A surface made largely of short aliphatic side chains poses a chemical problem: each offers little area to bury, and any charged group among them is costly to strip of water. The site studied here, on a DUF302 domain-containing protein from a Dehalococcoidia bacterium, was of this kind, and the binder was a nanobody. All structures were computed, and each effect came from comparing predicted interfaces rather than from measurement.

Target sequence: MSSSPVLQFRIDLPFAAAEEAVRAALAVEGFGILTEVNVAAVFKSRLGLDTPPQKLLGACNPDLAHASLEAEPSVGAFLPCGVALREGEAPGQTLVALQNPALLAGMFSTPGLETPSLDATTRLTRALSSIGSPV

Starting nanobody, numbered sequentially along the chain: QVQLVESGGGLVQAGGSLRLSCTASGYTVSNAISAWYRQAPGKERELVAAITFSGTIYYADSVKGRFTISRDNTKNTVSLQMDSLKPEDTAVYYCNALVLIEGEGIYRFFWGQGTQVTVSS

This is the structural model for those sequences.
């Protein structure tokens, strides 16, 4: 049981390989990547800062997203599901933070939102647990 | 059944070369992320090189410019060409792969048994 707004994982792969593993594991669970922000590139271009690799991905399972939006249209402010990758402290290590959909759904008190949110949480957790360890 | 078998290890003098090979069965190497790790006695296992689904390649700083990872889909192998070998490259080298397990629908890491590389002064 998690009460954290994010679920965190460590993947023992360097950043580029970890991103490919994350995308593949999410696809197996029906989540495609709809949005992407290369944070390091943005900081370099906009602020002139050199920062370690970091990406923000938006993952979407269309059936779960549709069910969630039908139940609670305002949940769209939290969609697509956030997946944040950053370089880890050790060489060959990447850290991943997932949005916790079940916790967020609990904040809405909307009857039809719980089931798709729990399903999303289960699938996201299963995907990341297959390629990494919770931290 | 997924198996990874390393070969090509041995004894070589400093400055020499070896080519390690990892023969995969039970999956296709083009559908996996593959890596070579090494572990010297009394030390933790460390990542040496990796090749991703898309063919993106990573090398540890200690081996850049000396080692080359490659993938041969015809032979279903992943190789590590090791040139300009140094005594500090002495270790057991392990093949590793992240593979989608057909039937289970999940990715899982698999390891080979390892092959010894010894570099003498």
């Amino acid at each position: 049981m998690s009460s954290s707004p994010v679920l965190q994982f460590r993947i023992d792969l360097p950043f580029a390989a970890a991103e490919e593993a994350v995308r593949a594991a999410l696809a197996v669970e029906g989540f495609g990547i709809l949005t992407e922000v290369n944070v390091a590139a943005v900081f370099k271009s906009r602020l002139g800062l050199d920062t370690p690799p970091q990406k923000l991905l938006g993952a979407c399972n269309p059936d779960l997203a549709h069910a969630s939006l039908e139940a609670e249209p305002s949940v769209g402010a939290f969609l697509p599901c956030g997946v944040a990758l950053r370089e880890g402290e050790a060489p060959g290590q990447t850290l991943v933070a997932l949005q916790n959909p079940a916790l967020l759904a609990g904040m809405f008190s909307t009857p039809g939102l719980e089931t798709p949110s729990l399903d999303a949480t289960t699938r996201l957790t299963r995907a990341l647990s297959s390629i990494g360890s919770p931290v | 059944q997924v198996q990874l078998v390393e070969s090509g290890g041995g004894l070589v003098q400093a400055g020499g070369s070896l080519r390690l090979s990892c023969t995969a069965s039970g999956y296709t190497v083009s559908n996996a992320i593959s890596a070579w790790y090494r572990q010297a006695p009394g030390k933790e296992r460390e990542l040496v090189a990796a090749i991703t689904f898309s063919g993106t390649i990573y090398y540890a700083d200690s081996v850049k410019g000396r080692f080359t990872i490659s993938r041969d889909n015809t032979k279903n192998t992943v190789s590590l060409q090791m040139d300009s070998l140094k005594p500090e490259d002495t270790a057991v080298y392990y093949c590793n792969a992240l593979v989608l397990i057909e039937g289970e629908g999940i990715y899982r890491f698999f390891w080979g048994q390892g092959t010894q590389v010894t570099v003498s002064s």

Initially, the nanobody's CDR2 gathered around target Glu20, while Ile33 of CDR1 and Leu98, Tyr107 and Phe109 of CDR3 covered nonpolar surface. Framework Tyr37 hydrogen-bonded to the backbone of target Asp12, and binder Leu47 and Tyr58 rested on target Pro14. All mutations were made in the binder.

In the mutant Leu98→Ile/Tyr107→Leu, predicted affinity fell sharply from that of the starting design. Leu98 had touched target Ala21 and Ile131, and Tyr107 had covered target Ala24, Ala25 and Val28. The mutant could not be placed reliably, which suggested that hydrophobicity alone did not replace the shapes of these side chains.

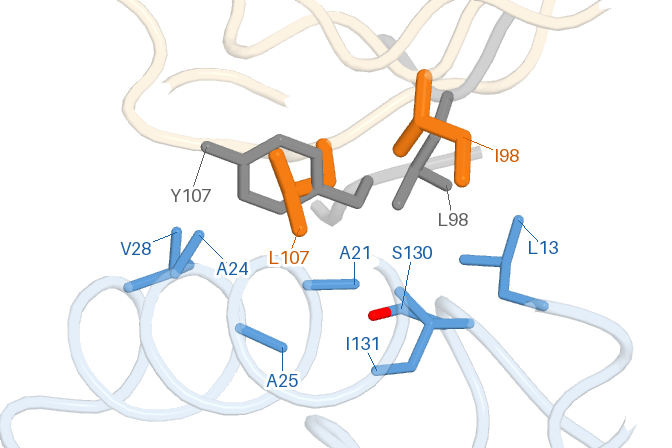
Leu98→Ile/Tyr107→Leu near target Ala21, Ala24, Val28 and Ile131, with old side chains gray, new ones orange and target residues blue. Dashes in these pictures mark polar contacts in a single prediction; a bond that most other predictions lack is treated as absent in the text.

Thr56→Ile/Ile57→Leu/Phe109→His had a strongly negative predicted effect and gave no dependable complex. Binder positions 56 and 57 had made little or no contact, whereas Phe109 had lain against target Leu13 and Ile131. A polar imidazole may have suited that patch poorly, although its effect was not isolated.

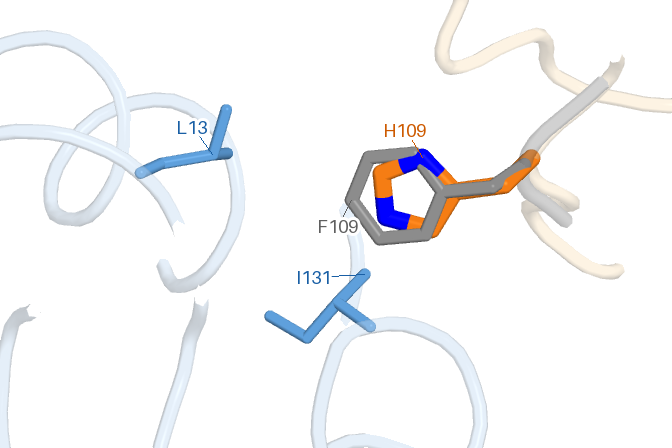
Phe109→His beside target Leu13 and Ile131.

With Ile33→Leu/Ser54→Asn/Leu98→Phe, predicted affinity dropped steeply. Ile33 had fitted against target Leu13, Ala17 and Ala21, the last shared with binder Leu98, and Ser54 had hydrogen-bonded to target Glu20. No convincing binding mode emerged, leaving both crowding and disturbed hydrogen bonds as possible causes.

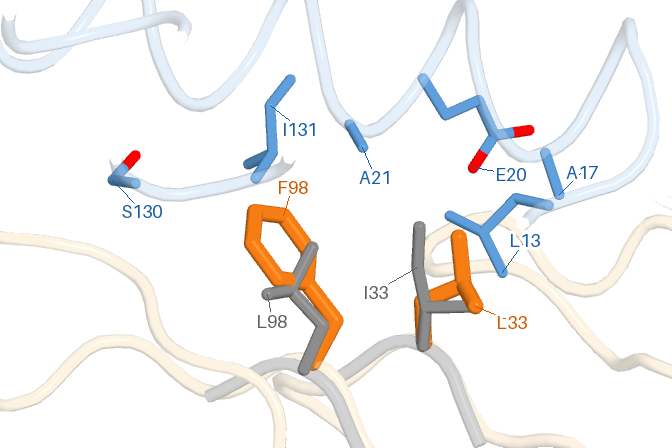
Ile33→Leu/Leu98→Phe among target Leu13, Ala17, Ala21 and Ile131.

Ile33→Phe/Ser54→Arg/Phe109→Ile also lowered predicted affinity greatly, and its placement was uncertain. Arginine could in principle pair with target Glu20, but was perhaps too long to replace serine's close hydrogen bond. The accompanying mutations reshaped side chains that had met target Leu13.

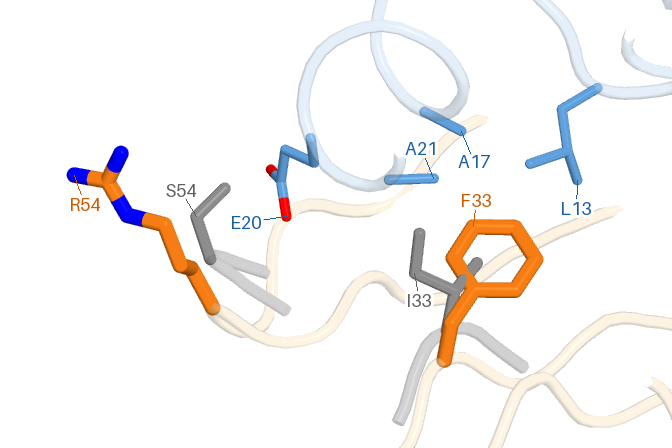
Ile33→Phe/Ser54→Arg with target Leu13, Ala17, Glu20 and Ala21.

For Thr52→Asp/Tyr107→Phe, the predicted effect was strongly negative, with no trustworthy structure to inspect. Thr52 had hydrogen-bonded to target Glu20, so aspartate probably brought like charges together. Phenylalanine kept the ring at binder position 107, but a cost from the missing hydroxyl could not be excluded.

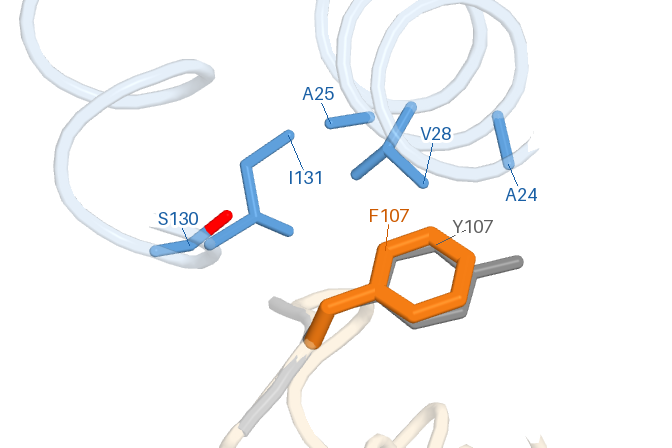
Tyr107→Phe near target Ala24, Ala25 and Val28.

With Gly103→Ser/Phe109→Tyr, predicted affinity rose. Tyr109 gave up contact with target Leu13 but stayed against target Ile131 and hydrogen-bonded to its backbone. Elsewhere, binder Ile106 gained contact with target Ser130, and binder Leu98 lost target Ala21. Neither residue at position 103 engaged the target steadily, making the new hydrogen bond a plausible, unproven explanation. This mutant became the best design so far, and both mutations were carried forward.

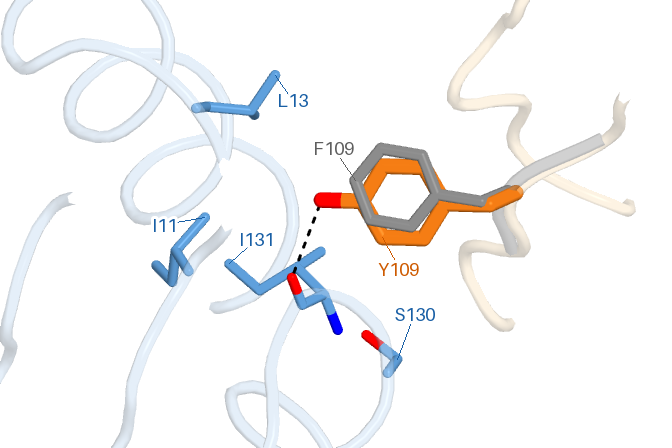
Phe109→Tyr beside target Ile11, Leu13, Ser130 and Ile131.

On that background, Thr56→Asn/Leu98→Ala/Tyr107→His caused a large fall in predicted affinity and left the binding mode unresolved. Alanine probably could not reach target Ile131 as leucine had, and histidine offered a smaller, more polar cover for target Ala24, Ala25 and Val28.

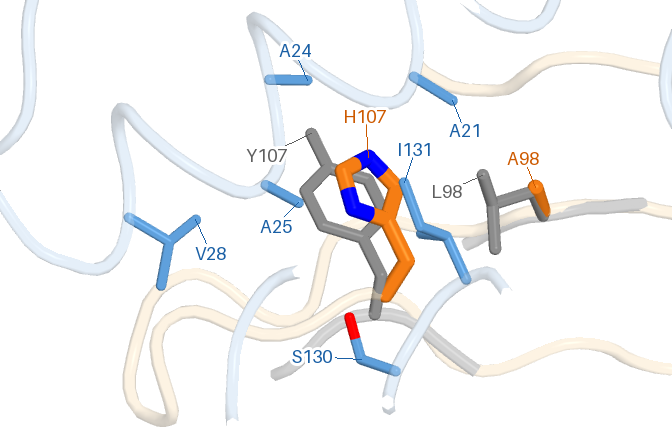
Leu98→Ala/Tyr107→His, laid onto the earlier design's pose, near target Ala21, Ala24, Val28 and Ile131.

The predicted effect of Phe53→Leu/Ser54→Lys was strongly negative. Phe53 had lain on target Glu20 and Ala24, and both original residues had made backbone hydrogen bonds to that glutamate. The mutant found no reliable orientation; lysine's charge apparently did not compensate for removing the ring and the hydroxyl.

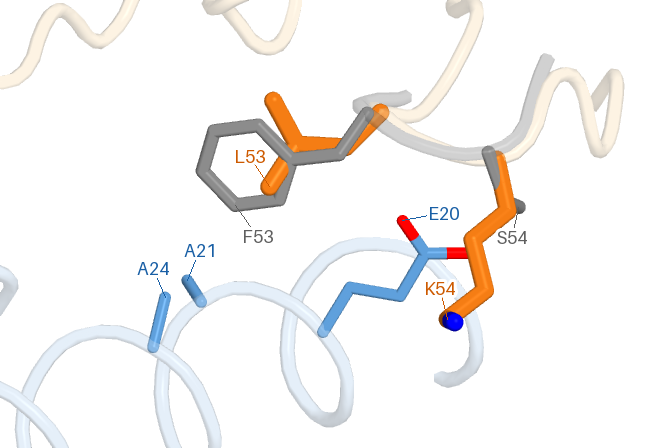
Phe53→Leu/Ser54→Lys with target Glu20, Ala21 and Ala24.

Ile33→Leu/Leu100→Gln fell far below the best design so far in predicted affinity. In this background Ile33 had touched target Ala21, whereas leucine met target Leu13 and Ala17 instead. Gln100 only grazed target Val28, like its predecessor, and binder Ile106 lost target Ser130. Moving the side-chain branch at position 33 may have spoiled the fit, though glutamine could also have contributed.

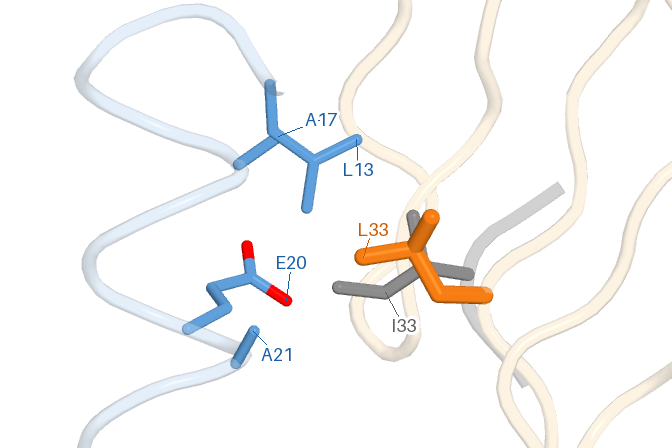
Ile33→Leu among target Leu13, Ala17, Glu20 and Ala21.

Gly105→Phe/Tyr107→Trp had a negative predicted effect, though a less severe one. Trp107 kept target Ala24 and Ala25, hydrogen-bonded to the backbone of the former, and exchanged target Val28 for Ile131. Phe105 only skimmed that valine, as glycine had. Uncovering it may have cost more than the new bond returned.

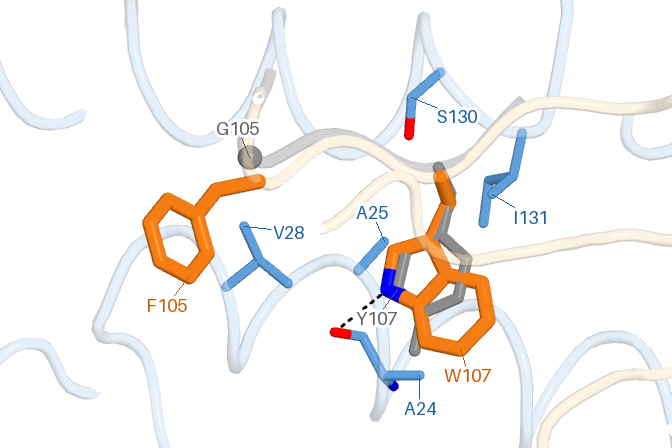
Gly105→Phe/Tyr107→Trp near target Ala24, Ala25, Val28 and Ile131.

In Ile33→Leu/Ser54→Trp/Tyr58→Phe, predicted affinity fell sharply. Position 33 traded target Ala21 for Leu13, and Trp54 leaned on target Glu20 without serine's hydrogen bonds. Phe58 retained target Pro14 and added Ala16 and Ala17, but wider nonpolar contact seemingly could not offset covering a carboxylate while withdrawing its partners.

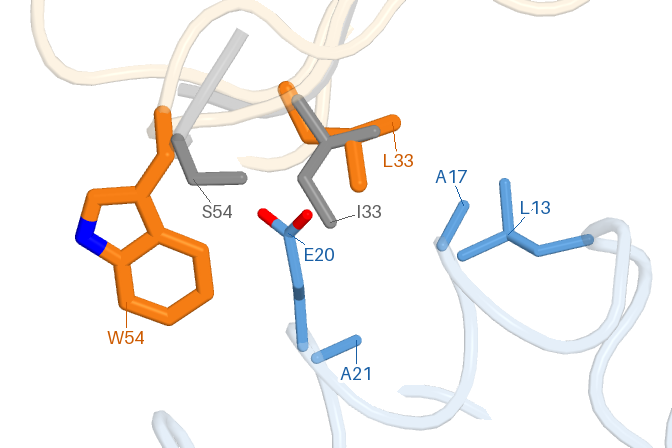
Ile33→Leu/Ser54→Trp with target Leu13, Ala17, Glu20 and Ala21.

Thr52→Lys/Phe53→Met/Ser54→Tyr produced a large loss of predicted affinity and no credible complex. It replaced the short hydroxyl side chains that had held target Glu20, together with the ring between them. The longer replacements probably could not reproduce that compact arrangement.

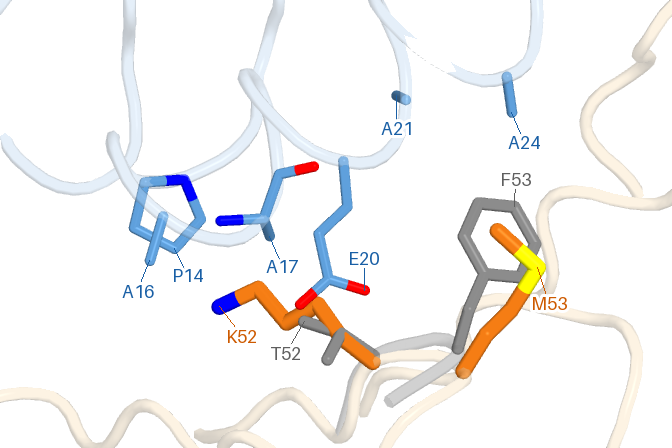
Thr52→Lys/Phe53→Met, laid onto the earlier design's pose, near target Ala17, Glu20 and Ala24.

For Ser54→Tyr/Tyr109→Asn, the predicted effect was again strongly negative, and the nanobody's position was undetermined. Tyrosine presumably held its hydroxyl too far out to bond to target Glu20 as serine had, while asparagine lacked the ring and reach with which Tyr109 had engaged target Ile131.

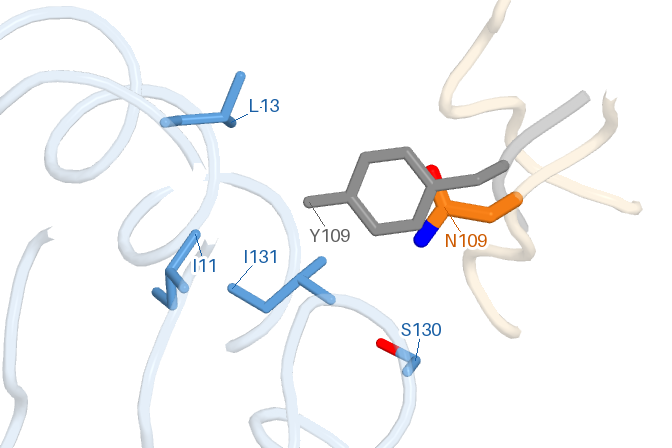
Tyr109→Asn beside target Ile11, Leu13, Ser130 and Ile131.

Phe53→Tyr/Leu100→Tyr lowered predicted affinity greatly. Tyr53 preserved phenylalanine's contacts with target Glu20 and Ala24, and Tyr100 settled against target Val28, which leucine had scarcely reached. Binder Tyr107 gained target Ile131, while binder Ile106 lost target Ser130. These contacts did not explain the fall; desolvating unpaired hydroxyls was one possibility.

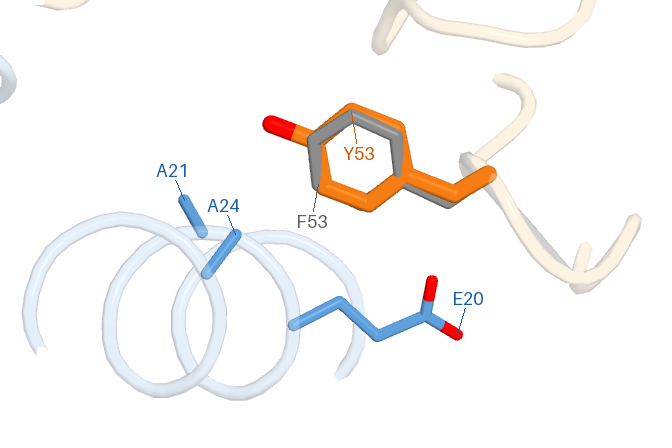
Phe53→Tyr with target Glu20, Ala21 and Ala24.

Leu100→Phe/Ile101→Val/Ile106→Arg had a positive predicted effect, and its mutations were kept. Phe100 turned a marginal contact with target Val28 into packing, position 101 still made no lasting contact, and Arg106 relinquished isoleucine's contact with target Ser130. Covering the valine with a wholly nonpolar ring may have helped. However, the mutations were not separated, and Tyr100 had reached the same residue in an unfavorable mutant.

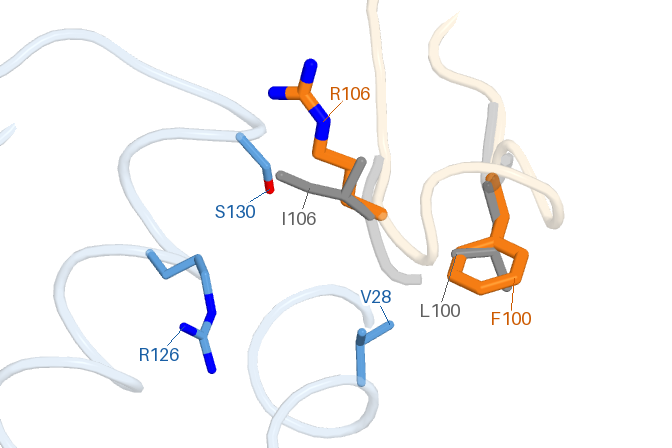
Leu100→Phe/Ile106→Arg near target Val28, Arg126 and Ser130.

The best design overall thus carried Leu100→Phe/Ile101→Val/Gly103→Ser/Ile106→Arg/Phe109→Tyr. Its interface was modelled with confidence, and its predicted affinity was far above that of the starting nanobody.

Final sequence: QVQLVESGGGLVQAGGSLRLSCTASGYTVSNAISAWYRQAPGKERELVAAITFSGTIYYADSVKGRFTISRDNTKNTVSLQMDSLKPEDTAVYYCNALVFVESEGRYRYFWGQGTQVTVSS

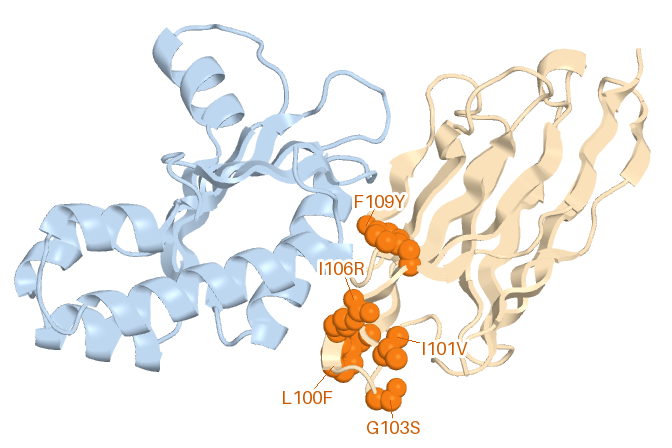
The final complex, with the target pale blue, the binder pale orange and side chains that differ from the start as orange spheres.

Taken together, the predictions favored a binder that met target Glu20 with short hydroxyl side chains, Thr52 and Ser54, on either side of Phe53. They favored closely fitted nonpolar cover nearby: binder Ile33 on target Leu13, Ala17 and Ala21; binder Leu98 on target Ala21 and Ile131; binder Tyr107 across target Ala24, Ala25 and Val28; and binder Phe100 on that same valine. At binder position 109, tyrosine combined packing on target Ile131 with a hydrogen bond to its backbone. Binder Tyr37, Leu47 and Tyr58 held the target loop at Asp12 and Pro14, although the framework positions were never varied. Because mutations came in groups, the warnings remained inferences: the predictions disfavored mutants with larger or charged residues at binder positions 52 and 54, reshaped side chains at 33, 53, 98 or 107, or smaller ones at 109.